Nanobody design against a DUF86 domain-containing protein

Target: MAKRILKFFISDILDAANKIENYVESIEDFDDFKNNEEKIDAIVRNFEIIGEAANNIPKEIKLKYPDINWRDMVTMRNILSHEYFQVALQVVWDTIKEDIPNIKLLMEHILKDLEDK

Starting nanobody, numbered sequentially along the chain: QVQLVESGGGLVQAGGSLRLSCAASGSLFGLIEVGWYRQAPGKQRELVATIRVRMLIIYADSVKGRFTISRDNAKNTVYLQMNSLKPEDTAVYYCRHRLWEDGVKVDYWGQGTQVTVSS

A model of the two together, with the target as the first chain:
């Protein structure tokens, strides 16, 4: 895979993660989140973008970054497409608050690695 | 209700390998973390490795590069592959699953499996 195309997939993940954080910036807690259907729909779309981009990352690249759960990142959309149940939304909220910030840092690290060589 | 059963512990020489398994029964809807902890005699239980909220895998610094956590979703089984074992890895190893249940986080623990690494 050409390095330029790989950078696009990594950038897509980073951009989607940034958008997810922007959408929840004004949301105070889970109760506010679960009742905001418009933002939930936008966030779901961005998790789908993340999953599609991650699915296009070659296995040999994924092996270099073992702190990223690439497999579950690809399948995260499955929980979202089956569920608007409160439990599924709770998992989404936890992912946004606990993992998205670190995913952003990891994607920025990968982009720097690709530029330096 | 979730029940966890660990297996795969035992006695092994330093430098050797073991693979721990944690089979889960019951409903795992709402699952947000699966991980391995260990407790040596006289010490507090400490994190070894965890798969968090479907996006991150976290390892303790002392095991990075030697241990690999993985999950088989079809079998509801979590594994810990332990390579290059050292005497300081000797401990009871516990599996933990964390789930959202009725608006609260609930932890389920296995009974533990002994790992003993001889020098």
């Amino acid at each position: 895979m050409a390095k330029r195309i790989l950078k696009f997939f990594i950038s897509d993940i980073l951009d989607a993660a940034n958008k997810i954080e922007n959408y929840v910036e004004s949301i105070e807690d889970f109760d506010d989140f679960k009742n905001n259907e418009e933002k939930i729909d936008a966030i779901v779309r961005n998790f789908e973008i993340i999953g599609e981009a991650a699915n296009n990352i070659p296995k040999e690249i994924k092996l270099k970054y073992p702190d990223i759960n690439w497999r579950d990142m690809v399948t995260m959309r499955n929980i979202l497409s089956h569920e608007y149940f409160q439990v599924a939304l709770q998992v989404v909220w936890d992912t946004i608050k606990e993992d998205i910030p670190n995913i952003k840092l990891l994607m920025e690290h990968i982009l720097k690695d690709l530029e330096d060589k | 209700q979730v029940q966890l059963v660990e297996s795969g512990g035992g006695l092994v020489q330093a430098g050797g390998s073991l693979r721990l398994s944690c089979a889960a029964s019951g409903s795992l809807f709402g699952l947000i973390e699966v991980g391995w902890y260990r407790q040596a005699p006289g010490k507090q239980r400490e994190l070894v490795a965890t798969i968090r909220v479907r996006m991150l895998i976290i390892y303790a610094d002392s095991v990075k590069g030697r241990f690999t956590i993985s999950r088989d979703n079809a079998k509801n089984t979590v594994y810990l592959q332990m390579n290059s074992l050292k005497p300081e890895d000797t401990a009871v190893y516990y599996c933990r699953h964390r789930l959202w249940e009725d608006g609260v986080k609930v932890d389920y623990w296995g009974q533990g499996t002994q790992v003993t690494v001889s020098s």

All structures and binding effects here are model predictions, and experiments might show otherwise.

Round 1. I57->V is predicted to be neutral for binding. This CDR2 residue keeps its backbone hydrogen bond to target D67 and its contact with N69, and now also rests against D67. A backbone bond needs no particular side chain, which may explain why the smaller branched residue serves equally well. The starting design stays.

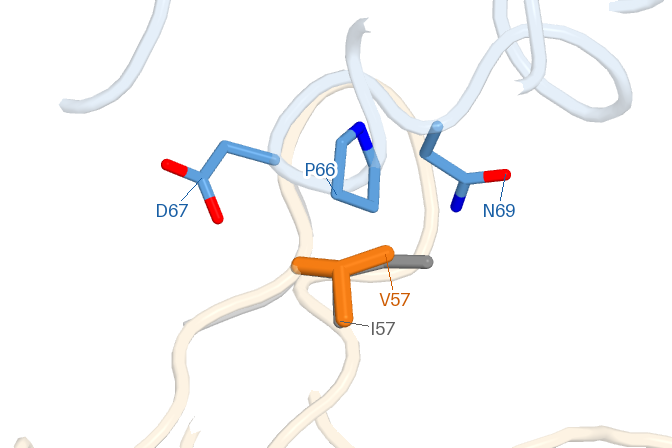
I57->V beside target P66, D67 and N69, with the old side chain gray, the new one orange and target residues blue. These views use one predicted model apiece and draw its polar contacts as dashes; the text goes by what most predictions agree on, which may be fewer bonds.

Round 2. F29->P + R54->L is predicted to improve binding over the best design so far. In CDR1, P29 only grazes target V87, where F29 sat against it. In CDR2, L54 keeps the backbone bond to target M73 and the contact with M76, adds a hydrogen bond involving backbone with D72, and reaches I79 and T95. Binder M55 gains target M76, while binder R52 and K105 lose their salt bridges to E98. Leucine plausibly suits this largely nonpolar patch better than arginine, though the edits are not separated. Both carry forward.

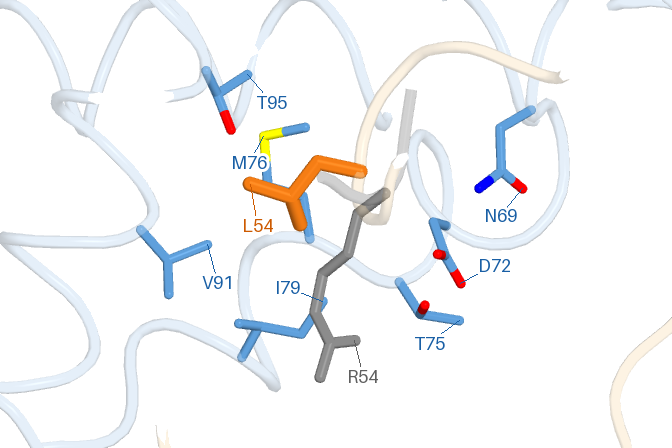
R54->L among target D72, M76, I79 and T95.

Round 3. With R52->N + I57->H, the predicted interaction is greatly weakened. The model cannot place this variant reliably. In CDR2, R52 had formed salt bridges with target D94 and D99 and a hydrogen bond involving backbone with N69. Short, neutral asparagine cannot replace that charge pairing, but the histidine beside target D67 and N69 may also contribute. Neither edit is kept.

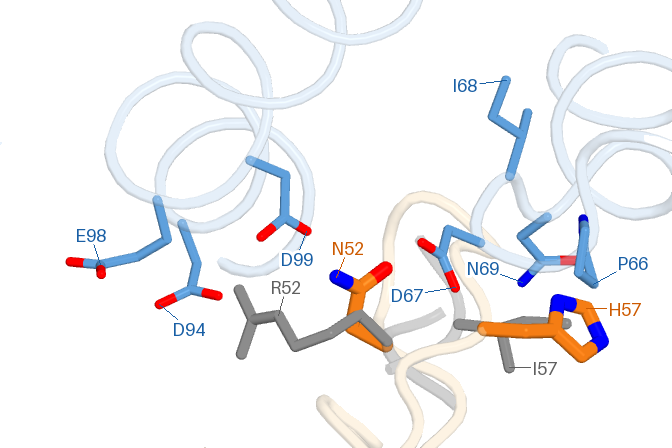
R52->N + I57->H laid onto the earlier pose, near target D67, N69, D94 and D99.

Round 4. L31->N + K105->Y is a large predicted regression from the best design so far. In CDR1, position 31 loses its faint contact with target V91. In CDR3, Y105 offers target D94 a hydrogen bond in place of lysine's salt bridge. Binder R52 trades D94 for E98, L54 and M55 lose target I79 and M76 respectively, and W100 gains V91. Weaker charge pairing around D94 is one possible cause. Both edits are dropped.

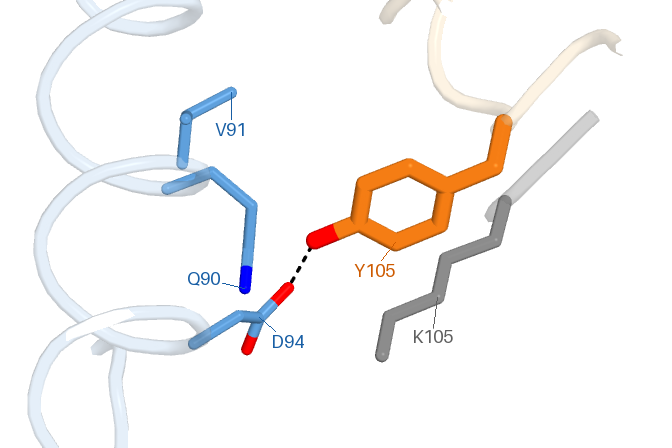
K105->Y near target Q90, V91 and D94.

Round 5. G30->E + L54->A is predicted to be strongly unfavorable for binding. No dependable pose emerges. Alanine is probably too short to cover target M76, I79 and T95 as leucine does. In CDR1, glutamate also brings bulk and charge where glycine skimmed the nonpolar target residues V87 and V91. Either could be responsible, and neither is kept.

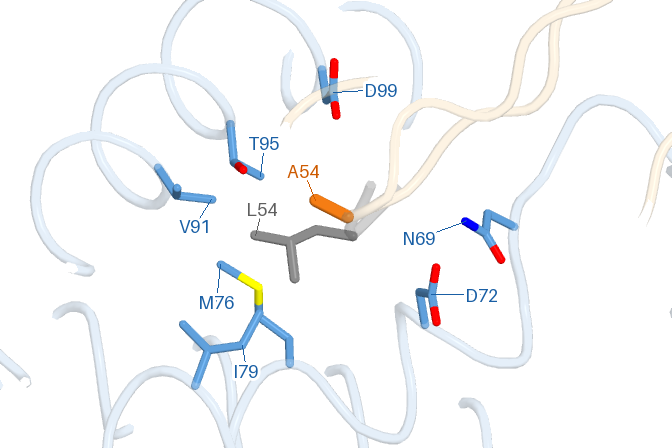
L54->A near target M76, I79 and T95.

Round 6. The predicted effect of P29->L + I57->K is a sharp reduction in binding. L29 makes fuller contact with target V87 and adds Y84. K57 holds the backbone bond to target D67 but leaves N69, and forms no salt bridge despite the nearby acid. Binder M55 loses target M76 as W100 gains V91. Lysine may fit this target loop poorly, although these modest changes do not fully explain the drop. The pair is discarded.

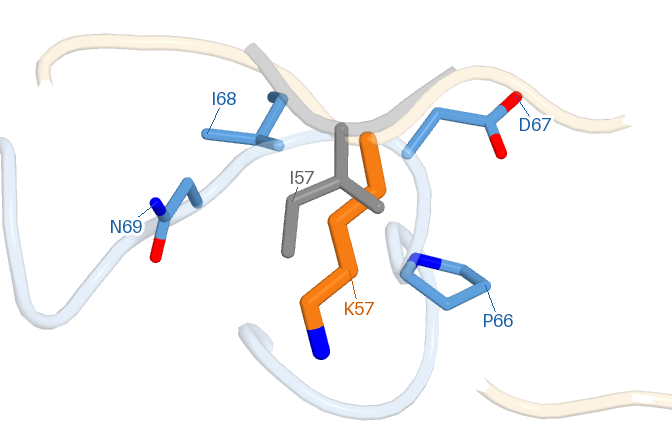
I57->K beside target D67, I68 and N69.

Round 7. In the L56->F variant, the modelled interaction is much weaker. The complex has no trustworthy arrangement. L56, in CDR2, had nestled against D99, N102 and I103 on a target helix. Phenylalanine is also hydrophobic, so the likely difficulty is the size or flat shape of its ring. Leucine stays.

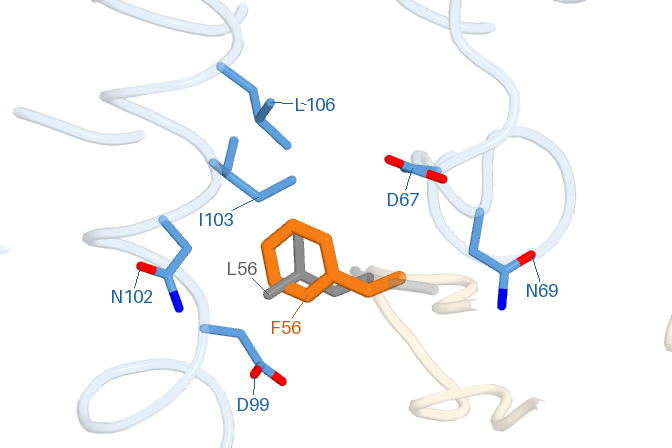
L56->F near target D99, N102, I103 and L106.

Round 8. R52->E + I57->H falls far below the best design so far in predicted binding. Its placement on the target is uncertain. Glutamate would put a negative charge beside target D94 and D99, where arginine supplied a positive one, so repulsion is plausible. However, I57->H is shared with round 3 and could account for both results. Neither edit carries forward.

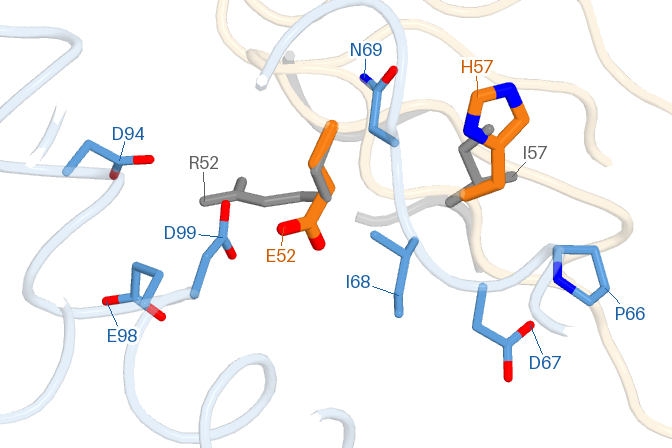
R52->E + I57->H laid onto the earlier pose, near target D67, N69, D94 and D99.

Round 9. I57->Y + W100->N is expected to be very unfavorable for binding. The model settles on no clear pose. Tyrosine may crowd the target loop at D67 and N69, while asparagine removes the broad CDR3 ring that lay against target Q90. Their shares of the loss are unknown, and both are set aside.

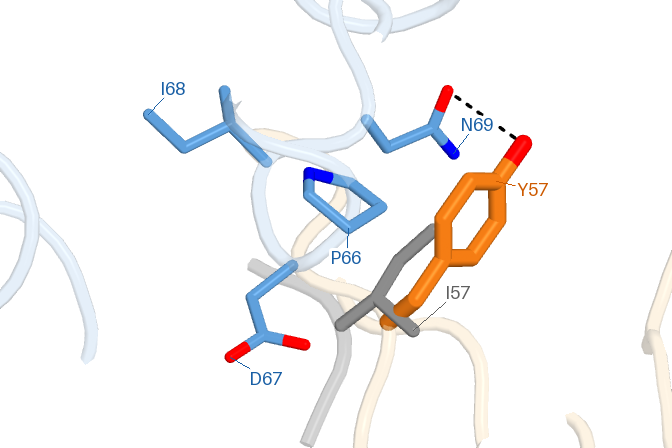
I57->Y beside target P66, D67, I68 and N69.

Round 10. What L56->F + Y59->V does to predicted binding is reduce it greatly. F56 retains target D99, N102 and I103 and extends to L106, while V59 gives up tyrosine's light touch on target P66 and D67. Binder K64 loses its salt bridge to D67 and M55 loses M76, though W100 gains V91. L56->F alone suffices for a large drop, so reaching more of the target need not mean fitting it better. Neither edit is kept.

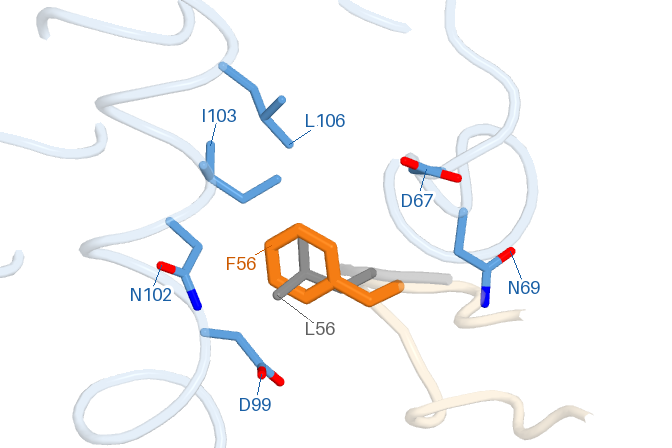
L56->F against target D99, N102, I103 and L106.

Round 11. With L54->Y + G103->L, the predicted interaction is strengthened. Y54 keeps the backbone bond to target M73 and contact with M76 and I79. It gives up T95 and the hydrogen bond to D72, but now lies against D72, T75 and V91. In CDR3, L103 brushes target Q86 and Q90, where glycine had no lasting contact. The salt bridge from binder K64 to target D67 disappears, as does the hydrogen bond between binder R71 and target R71. Wider coverage by the ring may explain the gain, though L103 could share in it. Both edits carry forward.

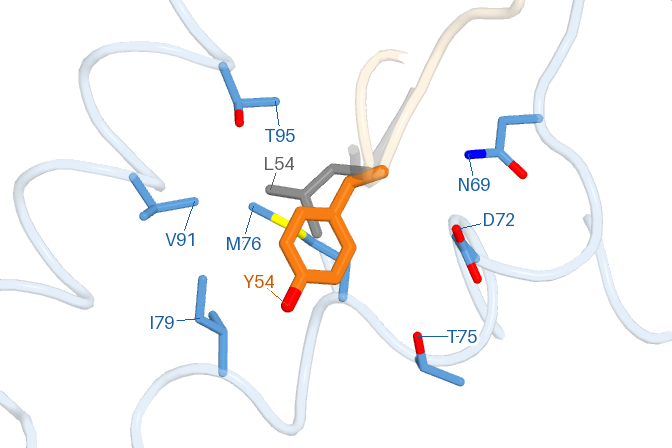
L54->Y among target D72, T75, M76, I79 and V91.

Round 12. I57->S + Y59->W is a steep predicted step down from the best design so far. No reliable binding mode appears. Serine removes most of the side chain that met target N69, and tryptophan adds bulk where tyrosine just reached D67. Either might unsettle the backbone pairing with this target loop. Both are dropped.

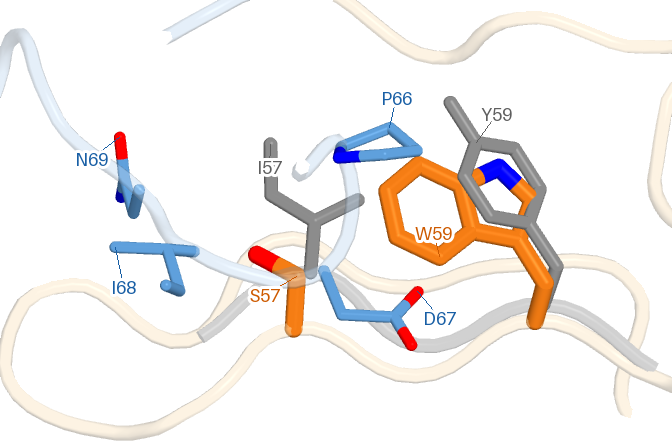
I57->S + Y59->W laid onto the earlier pose, beside target P66, D67 and N69.

Round 13. L56->D + L103->R is predicted to be highly unfavorable for binding. The model cannot position the nanobody with confidence. Aspartate would place an acid next to target D99 and remove nonpolar contact with I103, a likely mismatch. The effect of arginine at binder position 103, previously at the fringe near target Q86 and Q90, cannot be separated. Neither is kept.

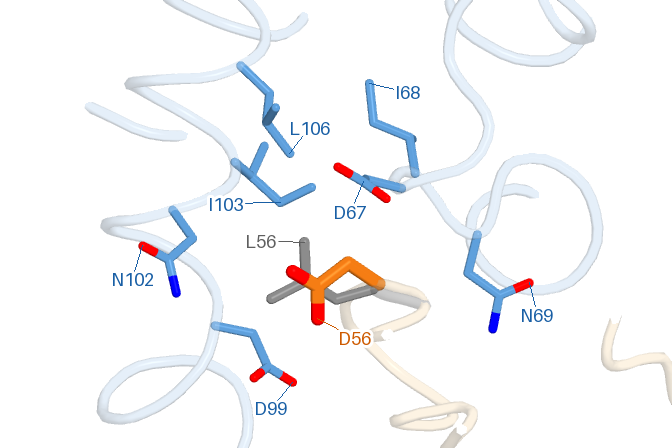
L56->D laid onto the earlier pose, near target D99, N102 and I103.

Round 14. P29->F + Y54->F reduces predicted binding relative to the best design so far. Position 29 moves its contact from target Y84 to V87. F54 retains the M73 backbone bond and target M76, I79 and V91, but loses D72 and T75, and binder M55 loses M76. Tyrosine's hydroxyl may suit the polar edge of this patch, although no hydrogen bond from it is seen and F29 may also matter. P29 and Y54 stay.

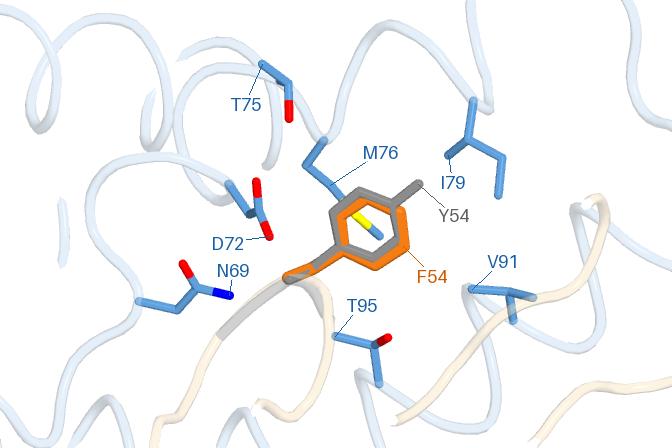
Y54->F among target D72, T75, M76, I79 and V91.

Round 15. In the V53->I variant, the modelled interaction is preserved. This CDR2 position goes from a faint contact with target N69 to a hydrogen bond involving backbone, while binder M55 loses target M76. The extra carbon seems to find little to grip. Valine stays.

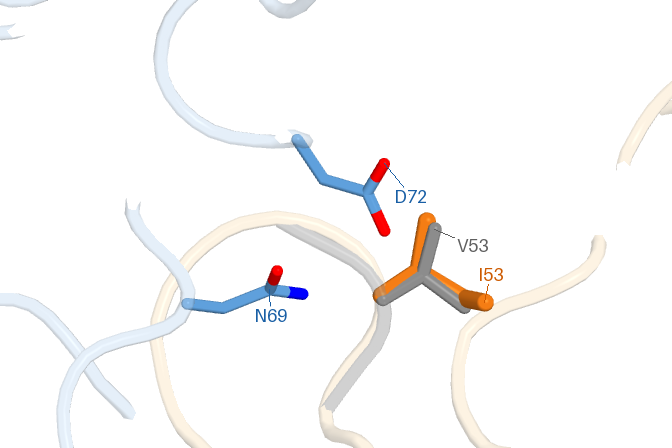
V53->I near target N69 and D72.

Round 16. V53->I + L56->H marks a large predicted regression from the best design so far. I53 again bonds to target N69. H56 hydrogen-bonds to target D99 and still meets N102, but loses I103. Since V53->I alone is neutral, histidine is the likely cause: a polar bond apparently cannot replace leucine's fit on this helix. Both edits are dropped.

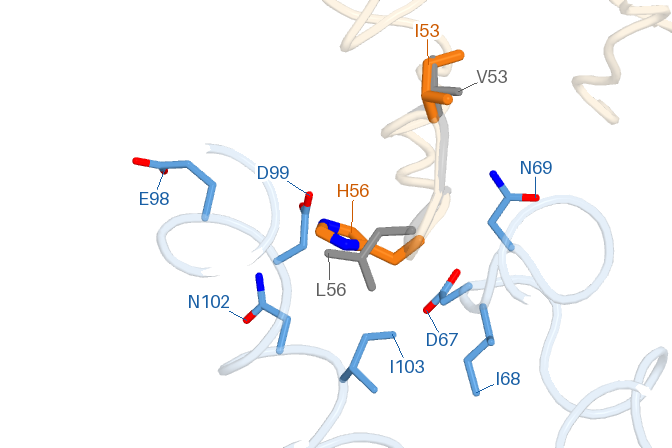
V53->I + L56->H near target N69, D99, N102 and I103.

Round 17. P29->Y is computed to be neutral for binding. Tyrosine keeps contact with target Y84, hydrogen-bonds to its backbone and adds V87. The bond between the R71 residues of binder and target returns, while binder M55 loses target M76. Added contact here brings no net gain, suggesting a tolerant edge of the interface. Proline stays.

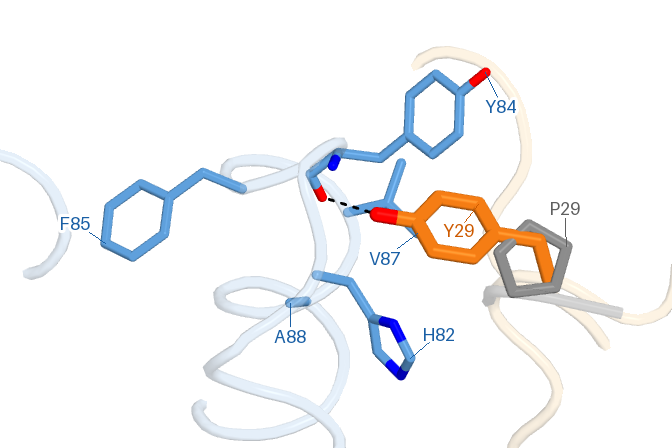
P29->Y near target H82, Y84 and V87.

Round 18. V53->L does essentially nothing to predicted binding. Where valine grazed target N69, leucine also grazes D72, T95 and D99, without settling against any. The R71 bond again returns and binder M55 again loses target M76. These aliphatic side chains appear interchangeable here, and V53 is retained.

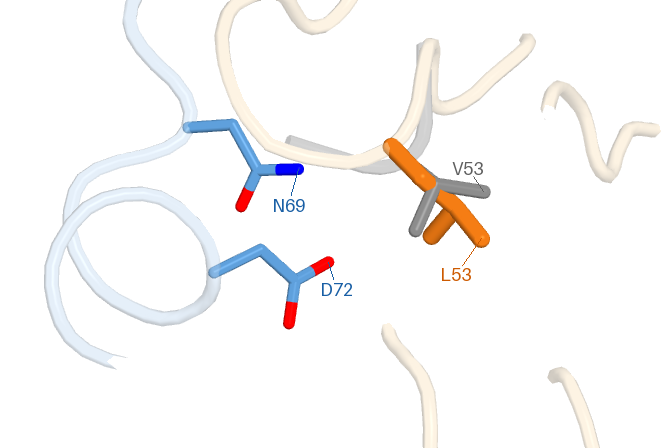
V53->L near target N69 and D72.

Round 19. With R98->S, the predicted interaction is strengthened. Neither residue makes lasting contact with the target from this CDR3 position. Nearby, binder W100 now lies against target D94 and hydrogen-bonds to it, and the bond between binder R71 and target R71 is restored. The benefit is presumably indirect, perhaps because the smaller side chain lets CDR3 settle differently. The edit is kept.

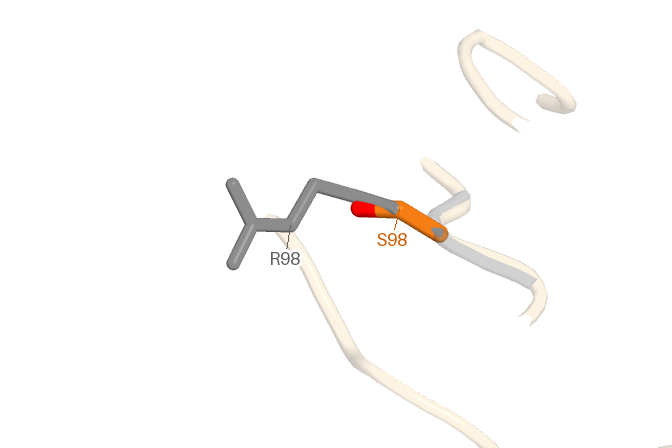
R98->S, with no target residue close enough to be drawn.

The best design overall carries F29->P + R54->Y + R98->S + G103->L. It has a confidently modelled interface and is predicted to bind far better than the start.

Final nanobody: QVQLVESGGGLVQAGGSLRLSCAASGSLPGLIEVGWYRQAPGKQRELVATIRVYMLIIYADSVKGRFTISRDNAKNTVYLQMNSLKPEDTAVYYCRHSLWEDLVKVDYWGQGTQVTVSS

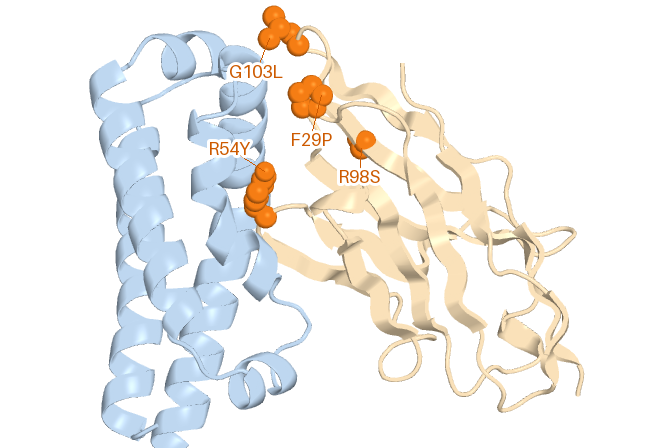
The final complex, with the target pale blue, the binder pale orange and side chains that differ from the start as orange spheres.

The predictions favor an interface carried by CDR2, whose positions 54, 55 and 57 pair backbone to backbone with target M73, N69 and D67. Position 54 does best with a large, mostly nonpolar side chain, with tyrosine covering target D72, M76, I79 and V91. Binder M55, never varied, sits among target F47, M73, M76, T95, D99 and I103. Position 56 favors leucine against target D99, N102 and I103, and position 57 a compact branched residue, isoleucine or valine.

Around this core, the favored design meets target D94 with positive charge from binder R52 and K105, and R52 also pairs with D99. In CDR3, W100 covers target Q90, V91 and D94, apparently helped by serine at 98, and L103 rests against target F30. Position 29 accepts proline or tyrosine, and position 53 valine, isoleucine or leucine.

The clearest thing to avoid is a ring at binder position 56. The predictions also disfavor an acid there, alanine at 54, aromatic or polar residues at 57, and loss of R52, W100 or K105, though each of these appears only alongside another edit.